Nanobody substitutions against a carrier domain-containing protein

The target is a carrier domain-containing protein from Actinomycetes: MEHTTPDADTADLYGRAVATIADSLAKAMQVDAVTITENSRLFDELGLDSTTVLGLLMTIEEELGMEFDTDDLEQHHFETVGSLAALVREQAGEQAGA

The starting binder is a nanobody, with both chains numbered sequentially: QVQLVESGGGLVRPGGSLRLSCAASGSILTFLLMGWYRQAPGKQRELVARIYSNGRRKYADSVKGRFTISRDNAKNAVYLQMNSLKPEDTAVYYCNAIRIRRGEWRYWGQGTQVTVSS

Folding the sequences together gives this model.
């Protein structure tokens, strides 16, 4: 009971976000998903552009049942797969509180 | 690097219409989204309408059914058609664009005044 706080559910969402992002990128870039980790750099290593990023964001919204607030998007959110997953965790928590 | 210039603002009576234009100095095909924000005196800047690179549109609840956002890729421009204007729509309207890249990633115009008054 005491160890099943909303924070634990939020940490679970991070892992799900990493998997969703990695799967989406592997398909879009025609690479093996095993080569994409939370430390993979979105622009420097994977070469994403804004159009591909939009498709990624839409996939995340659909698969994880959330809506991005693009007003809060910053460049550092798109440095790695992990930084984007952290943004997903953060914004999904805000929508639950709204 | 990219400049956004708004035009089309002015004074209009309640119930009237205006069409705002936002011209970009470069291609808008590389942007994630473009949109319109507004700021009334003493208030925070708020989203009005947004159009994504895939054509999806989003509107603030207060303007749904009255405002329409559109884009013309050949002219590198985004438009806001504002119908059934109300005094509450009085504000400076800003064009905004996002390109998720290194360096400058958010672009803002200087704004155009819209005044809805009797």
């Amino acid at each position: 009971m005491e160890h099943t706080t909303p924070d634990a559910d939020t940490a679970d969402l991070y892992g799900r976000a990493v998997a969703t992002i990695a799967d989406s990128l592997a398909k879009a870039m025609q690479v093996d998903a095993v080569t994409i980790t939370e430390n993979s750099r979105l622009f420097d290593e994977l070469g994403l552009d804004s159009t591909t990023v939009l498709g990624l964001l839409m996939t995340i919204e659909e698969e994880l049942g959330m809506e991005f607030d693009t007003d809060d998007l910053e460049q550092h959110h798109f440095e790695t797969v992990g930084s984007l997953a952290a943004l997903v965790r953060e914004q999904a928590g805000e929508q639950a509180g709204a | 690097q990219v400049q956004l210039v708004e035009s089309g603002g002015g004074l209009v009576r309640p119930g009237g219409s205006l069409r705002l234009s936002c011209a970009a100095s470069g291609s808008i095909l590389t942007f994630l989204l473009m949109g319109w924000y507004r700021q009334a005196p003493g208030k925070q800047r708020e989203l009005v309408a947004r159009i994504y690179s895939n054509g999806r549109r989003k509107y603030a609840d207060s303007v749904k059914g009255r405002f329409t956002i559109s884009r013309d890729n050949a002219k590198n421009a985004v438009y806001l058609q504002m119908n059934s204007l109300k005094p509450e729509d009085t504000a400076v309207y800003y064009c905004n664009a996002i390109r998720i890249r290194r360096g400058e990633w958010r672009y803002w115009g200087q704004g155009t005044q819209v005044t809805v008054s009797s």

All structures and binding effects here are computational predictions; none is a laboratory measurement.

1. Does L32->F weaken the predicted interaction, given that the binder's L32, in CDR1, rests against the target's helical L54? No, it is essentially unaffected. The ring reaches target L57 as well as L54, but binder T30 loses its hydrogen bond to target S50, and binder Y52 and N54 lose touch with target L54. Gains and losses probably cancel, and the starting design remains the running best.

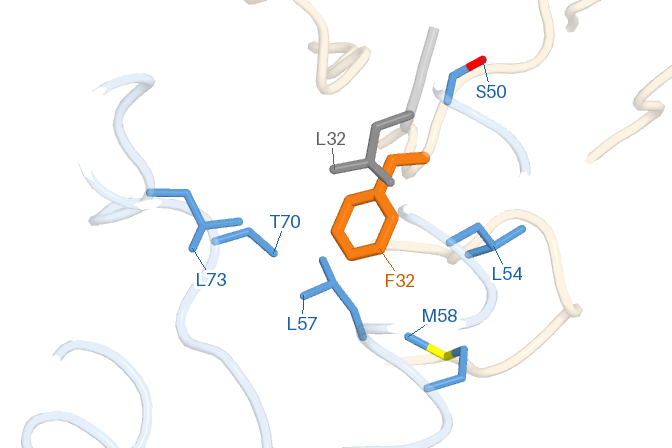
L32->F near target S50, L54 and L57, with the old side chain gray, the new one orange and target residues blue. Only one of the repeated predictions is pictured each time, with dashes for its possible hydrogen bonds; a bond that most other predictions lack is treated as absent in the text.

2. Binder L32 touches target L54, and W105, in CDR3, lies against target L73, E74 and Q75. Is the predicted effect of L32->V/W105->N enhancing, neutral or detrimental? Strongly detrimental. The binder can no longer be placed reliably on the target. Both side chains shrink, which may remove useful nonpolar surface, but their effects cannot be separated.

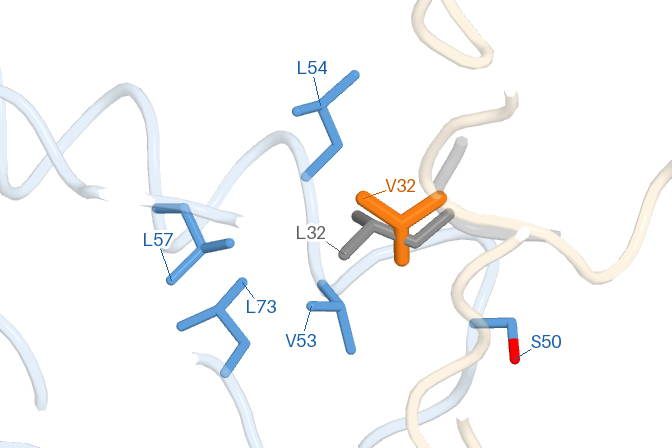
L32->V near target S50, V53 and L54.

3. The binder's E104, in CDR3, has no lasting contact with the target. Would ordering E104->L give a better binder? Yes, a better one by prediction, and it becomes the running best. The leucine nestles against target L73, E74 and F78, with a backbone hydrogen bond to Q75. Nearby, binder I100 trades target F78 for D49 and S50, while binder R101 and W105 each give up a contact. Leucine probably suits this partly hydrophobic patch better than an acid that would sit near target E74.

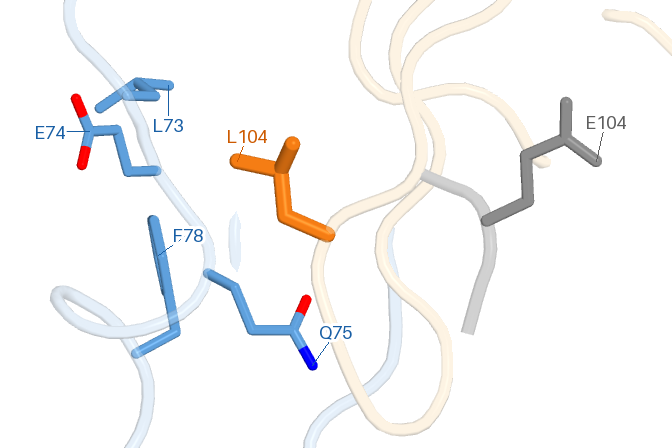
E104->L near target L73, E74, Q75 and F78, with the old binder superimposed on the new pose.

4. Binder I100, in CDR3, sits against target F43, D49, S50 and V53. Is predicted binding preserved in the I100->M variant? No, it is reduced, and I100 stays. Methionine exchanges target D49 for F78 and adds backbone hydrogen bonding to S50, as does binder L32. These contacts look helpful and do not explain the decline.

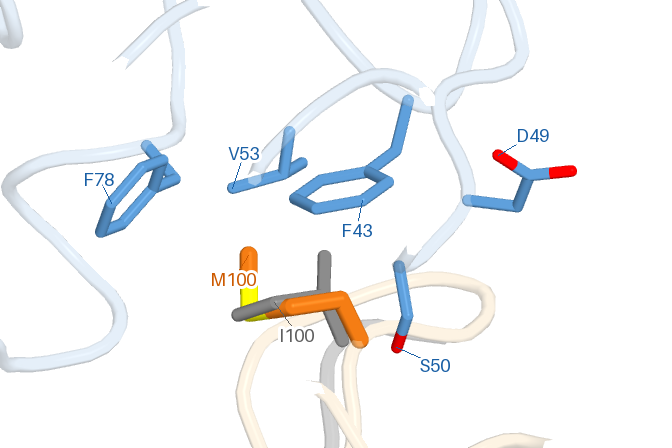
I100->M near target F43, D49, S50, V53 and F78.

5. Binder R56, in CDR2, forms salt bridges with target E61 and E67, while R106, in CDR3, lies against target D71 and hydrogen-bonds to the backbone of T70, D71 and L73. Is predicted binding better after R56->H/R106->D, or not? It is far worse, with no dependable binding arrangement. Removing positive charges and adding a negative one probably suits this acidic surface poorly, though neither substitution is tested alone.

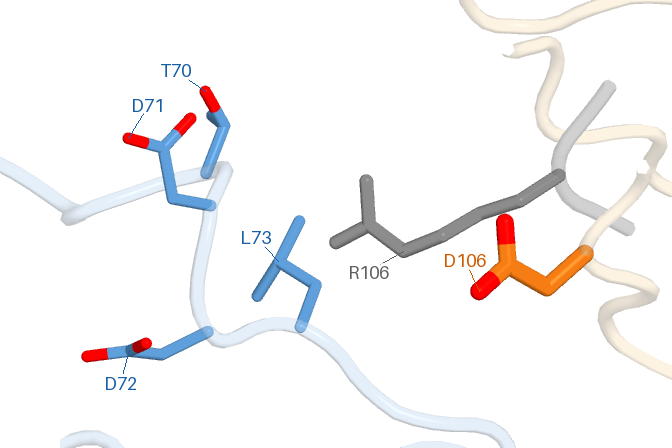
R106->D near target T70, D71, D72 and L73.

6. In the binder's CDR2, Y52 contacts target L54 and T70, and S53 only grazes target L54. Could you say whether Y52->I/S53->T is favourable for binding? No, it is predicted to be very unfavourable. Isoleucine keeps target L54 but loses T70, and threonine adds nothing evident. The longer aromatic side chain may be needed to span both sites, although the threonine could share the blame.

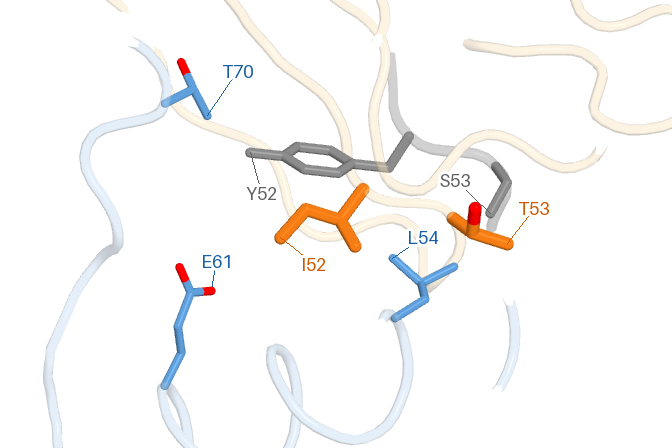
Y52->I/S53->T near target L54, E61 and T70.

7. Binder N54, in CDR2, touches target L54, and binder L104 sits against target L73, E74 and F78 with a backbone hydrogen bond to Q75. Does N54->Y/L104->F weaken the predicted interaction? Yes, greatly. Tyrosine adds contact with target M58, and phenylalanine keeps the leucine's neighbours but touches Q75 without the hydrogen bond. One or both rings may be too bulky for a good fit.

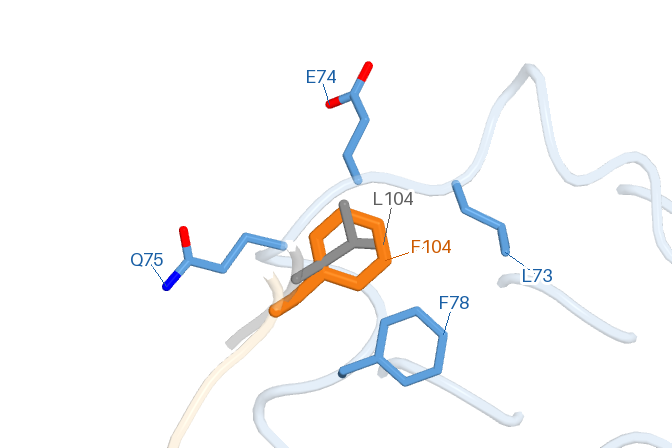
L104->F near target L73, E74, Q75 and F78.

8. In CDR1, binder F31 brushes target S50 and binder L33 rests on target T70. How would you classify the predicted effect of F31->H/L33->W? Detrimental. Histidine makes only glancing contacts, while tryptophan spreads across target L54, L57, M58 and T70. Binder Y52 and N54 gain target M58 and binder I98 gains T70, but binder L32 and N54 lose target L54 and binder I100 loses D49. The large ring may displace its neighbours, though its effect is not isolated.

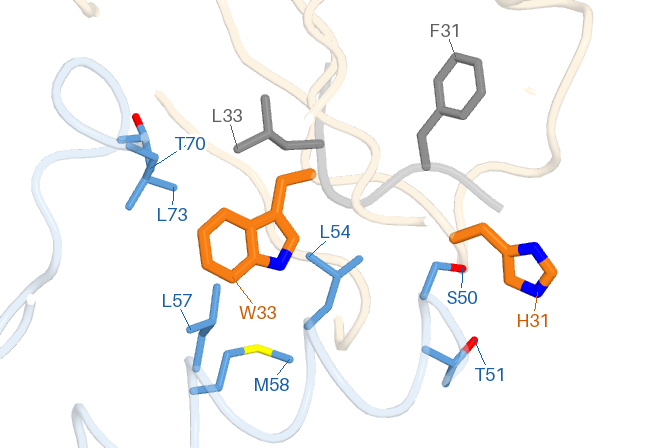
F31->H/L33->W near target S50, L54, L57, M58 and T70.

9. Binder R56 pairs with target E61 and E67, and G103, in CDR3, skims target F43 and Q75. Would ordering R56->T/G103->R improve on the running best? No, the predicted binder is worse. Threonine holds no stable contact, and the new arginine remains as peripheral as the glycine. The lost salt bridges are a plausible cause, but so is replacing a flexible loop glycine.

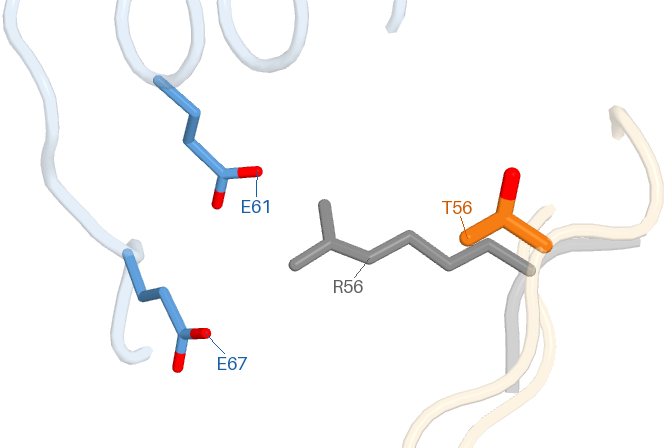
R56->T near target E61 and E67.

10. Is predicted binding preserved after I100->N, at the binder position that meets target F43, D49, S50 and V53? No, it is greatly reduced, and the complex cannot be modelled with confidence. A small polar amide is probably a poor partner for the hydrophobic F43 and V53.

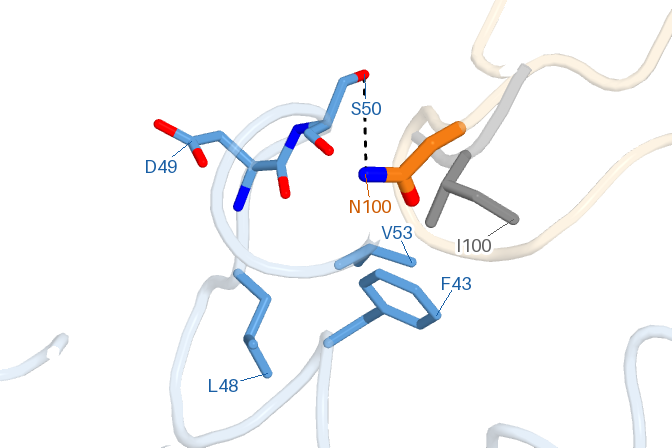
I100->N near target F43, L48, D49, S50 and V53.

11. Binder N54 touches target L54, and binder R106 bonds to the target backbone at T70, D71 and L73. Is predicted binding better after N54->L/R106->H, or not? It is much worse, and the binder finds no trustworthy placement. Histidine is shorter than arginine and mostly uncharged, so it probably cannot reproduce those bonds. The leucine may also contribute.

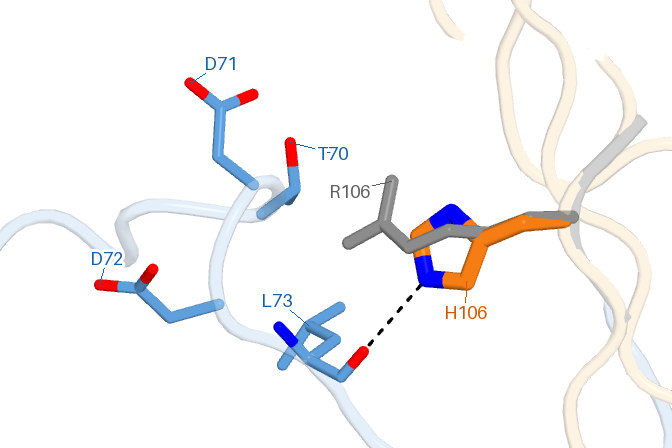
R106->H near target T70, D71, D72 and L73.

12. Binder Y52 spans target L54 and T70, and K58, also in CDR2, forms a salt bridge with the target's loop residue E67. Is Y52->H/K58->R a favourable change? No, it is highly unfavourable in the prediction. Histidine has no persistent contact, and arginine only skirts E67, so keeping the charge does not keep the salt bridge. Either loss could account for the result.

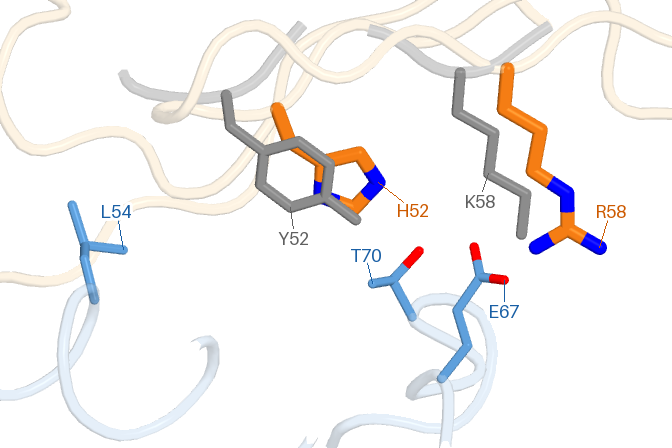
Y52->H/K58->R near target L54, E67 and T70.

13. Does N54->I, where the binder's asparagine touches target L54, weaken the predicted interaction? Yes, it does, although isoleucine keeps target L54 and adds M58. The contacts offer no explanation. Every variant with a larger, more hydrophobic residue here has fared worse, so asparagine may suit the shape of the CDR2 turn.

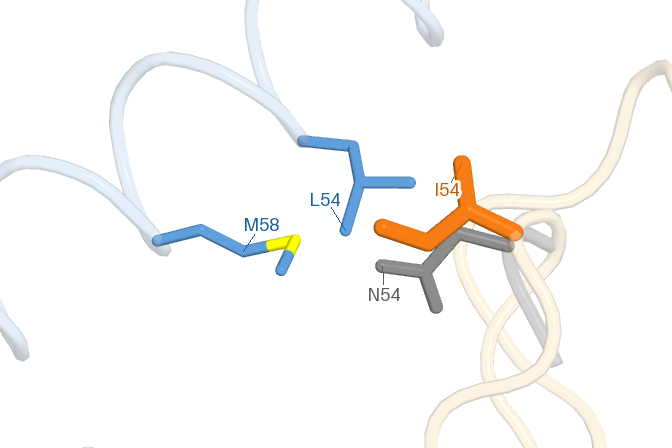
N54->I near target L54 and M58.

14. Binder R50, in CDR2, hydrogen-bonds to target T70 and forms a salt bridge with D71, while binder G103 lies at the fringe of target F43 and Q75. Is R50->Y/G103->R predicted to be enhancing, neutral or detrimental? Detrimental. Tyrosine merely leans on T70, and R103 stays marginal. Binder R45 picks up a salt bridge to D71, and binder Y52 and R56 reach target M58. These may not make up for R50's polar bonds, but G103->R also appears in step 9 and could be costly itself.

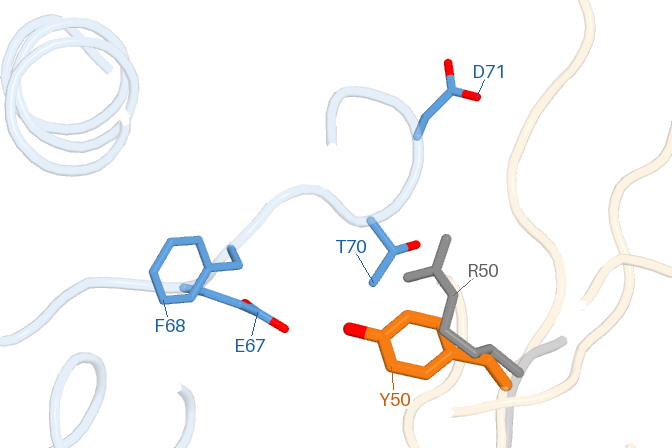
R50->Y near target E67, F68, T70 and D71.

15. In CDR3, binder I98 has only slight contact with target T70, and R106 bonds to the backbone of target T70, D71 and L73. Would ordering I98->R/R106->Y give a better binder? No, a far worse one is predicted. R98 bonds to the T70 backbone and pairs with D71, and binder L32 gains a backbone hydrogen bond to target S50, but Y106 retains only the L73 bond. An arginine at 98 apparently cannot stand in for the one at 106, or brings a cost of its own.

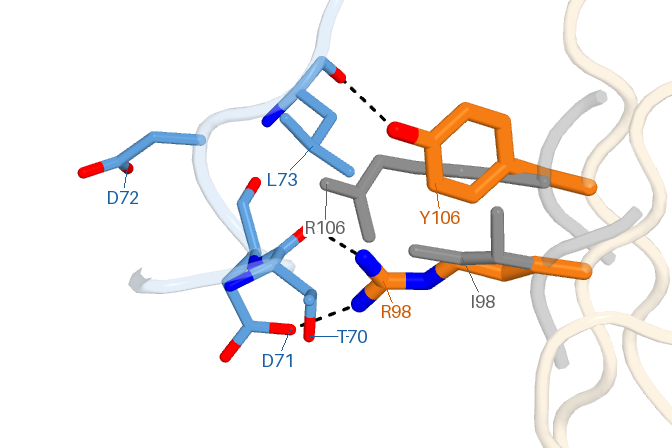
I98->R/R106->Y near target T70, D71, D72 and L73.

16. Binder S53 grazes target L54, and R102, in CDR3, brushes target F43 and Q75. Is predicted binding preserved in the S53->L/R102->G variant? Yes, essentially preserved, and the running best is unchanged. Leucine settles against target S50 and T51, binder L32 gains a backbone hydrogen bond to S50, and glycine stays on the margin. Both positions seem tolerant, unless opposing effects cancel.

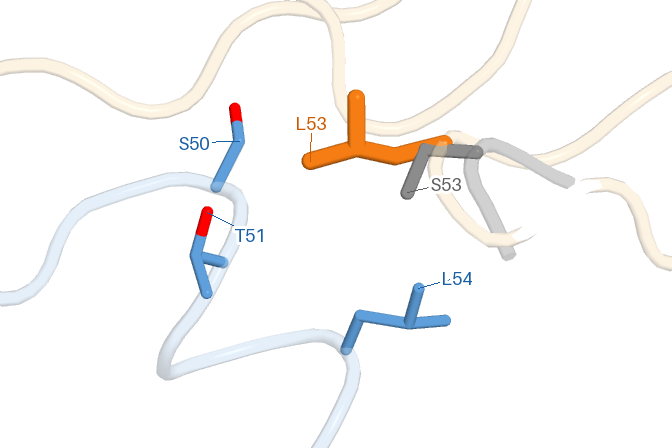
S53->L near target S50, T51 and L54.

17. Binder F31 skims target S50, and binder I100 sits against target F43, D49, S50 and V53. Is predicted binding better after F31->Y/I100->Y, or not? It is far worse. Y31 stays peripheral, while Y100 adds target L48 and F78 and backbone hydrogen bonding to S50, and binder R56 reaches target M58. The wider contact does not explain the result; a rigid ring at 100 may fit awkwardly, but it is not tested alone.

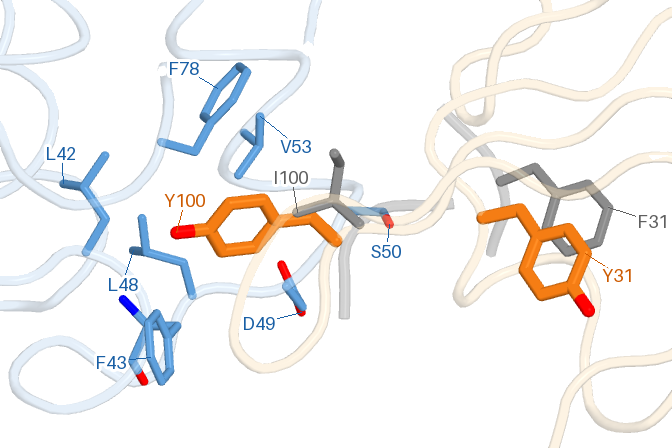
F31->Y/I100->Y near target F43, L48, D49, S50, V53 and F78.

18. With binder S53 just brushing target L54, and binder I100 against target F43, D49, S50 and V53, could you say whether S53->Q/I100->M is favourable? Yes, it is predicted to be favourable, and it becomes the running best. Glutamine lies against target T51 and hydrogen-bonds to it. Methionine keeps the isoleucine's neighbours and adds F78, and both it and binder L32 gain backbone hydrogen bonding to S50. Since I100->M alone is worse in step 4, glutamine makes the difference in this background, perhaps by steadying the binder on the helix carrying S50 and T51.

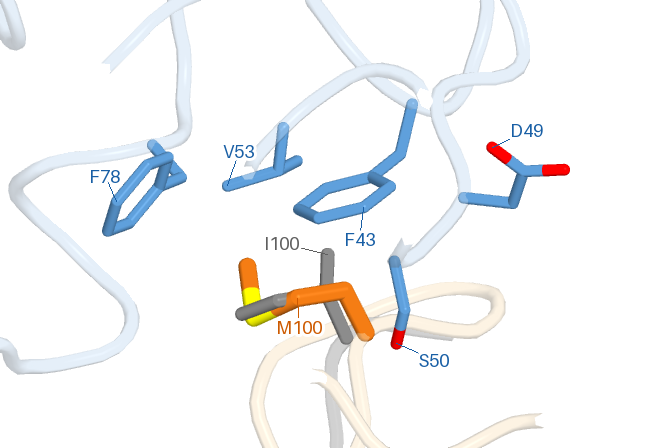
I100->M near target F43, D49, S50, V53 and F78.

19. Binder L33 rests on target T70, and binder R102 only grazes target F43. Does L33->R/R102->G weaken the predicted interaction? No, it tightens, and both substitutions join the running best. R33 hydrogen-bonds to T70 and forms a salt bridge with target D71, while G102 remains peripheral. Binder R50 trades its T70 hydrogen bond for a salt bridge with target D69, and binder L32 and I98 gain contact with target S50 and T70 respectively. A positive charge beside these acids is the likeliest reason, although neither substitution is isolated.

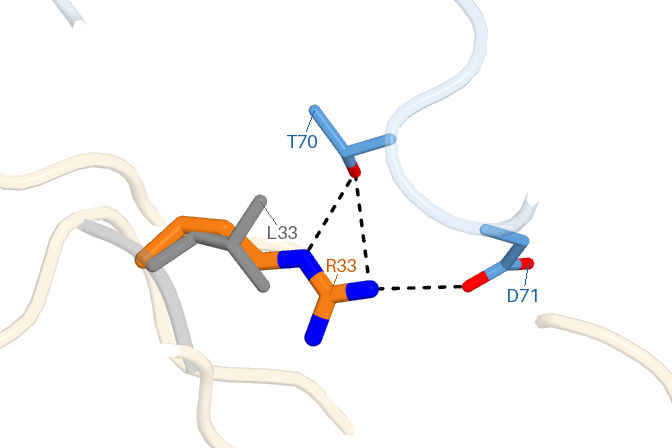
L33->R near target T70 and D71.

The best design overall carries L33->R/S53->Q/I100->M/R102->G/E104->L. It is predicted to bind far better than the starting design, with a confidently modelled interface.

Its sequence is: QVQLVESGGGLVRPGGSLRLSCAASGSILTFLRMGWYRQAPGKQRELVARIYQNGRRKYADSVKGRFTISRDNAKNAVYLQMNSLKPEDTAVYYCNAIRMRGGLWRYWGQGTQVTVSS

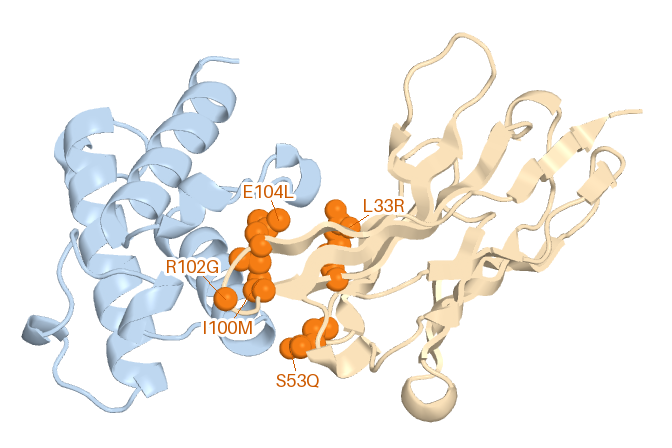
The whole final complex, with the target pale blue, the binder pale orange and side chains that differ from the start as orange spheres.

The predictions favour positive, hydrogen-bonding side chains facing the target's acidic stretch from E67 to D71. Binder R33 and R50 pair with D71, R50 also with D69, and K58 with E67, while framework Y37 hydrogen-bonds to D71. Binder R106 grips the target backbone at T70, D71 and L73, and every variant replacing it fares far worse, though always with a second substitution.

On the hydrophobic patches, the predictions favour aliphatic side chains: binder L104 against target L73 and F78, binder L32 against target V53 and L54, and at binder position 100 either isoleucine or, together with Q53, methionine against target F43 and V53. In CDR2 they favour Y52 spanning target L54 and T70, glutamine at 53 bonding to target T51, and the original asparagine at 54.

They weigh against a small polar residue at binder position 100, an acid at 104 and larger hydrophobic residues at 54. Paired substitutions also caution against new aromatic rings at 33, 50, 100 or 104, arginine at 103, and giving up R56, although R56 has no steady contact in the final model. Added contacts alone do not ensure better predicted binding, and a substitution that loses on its own can still belong to a better combination.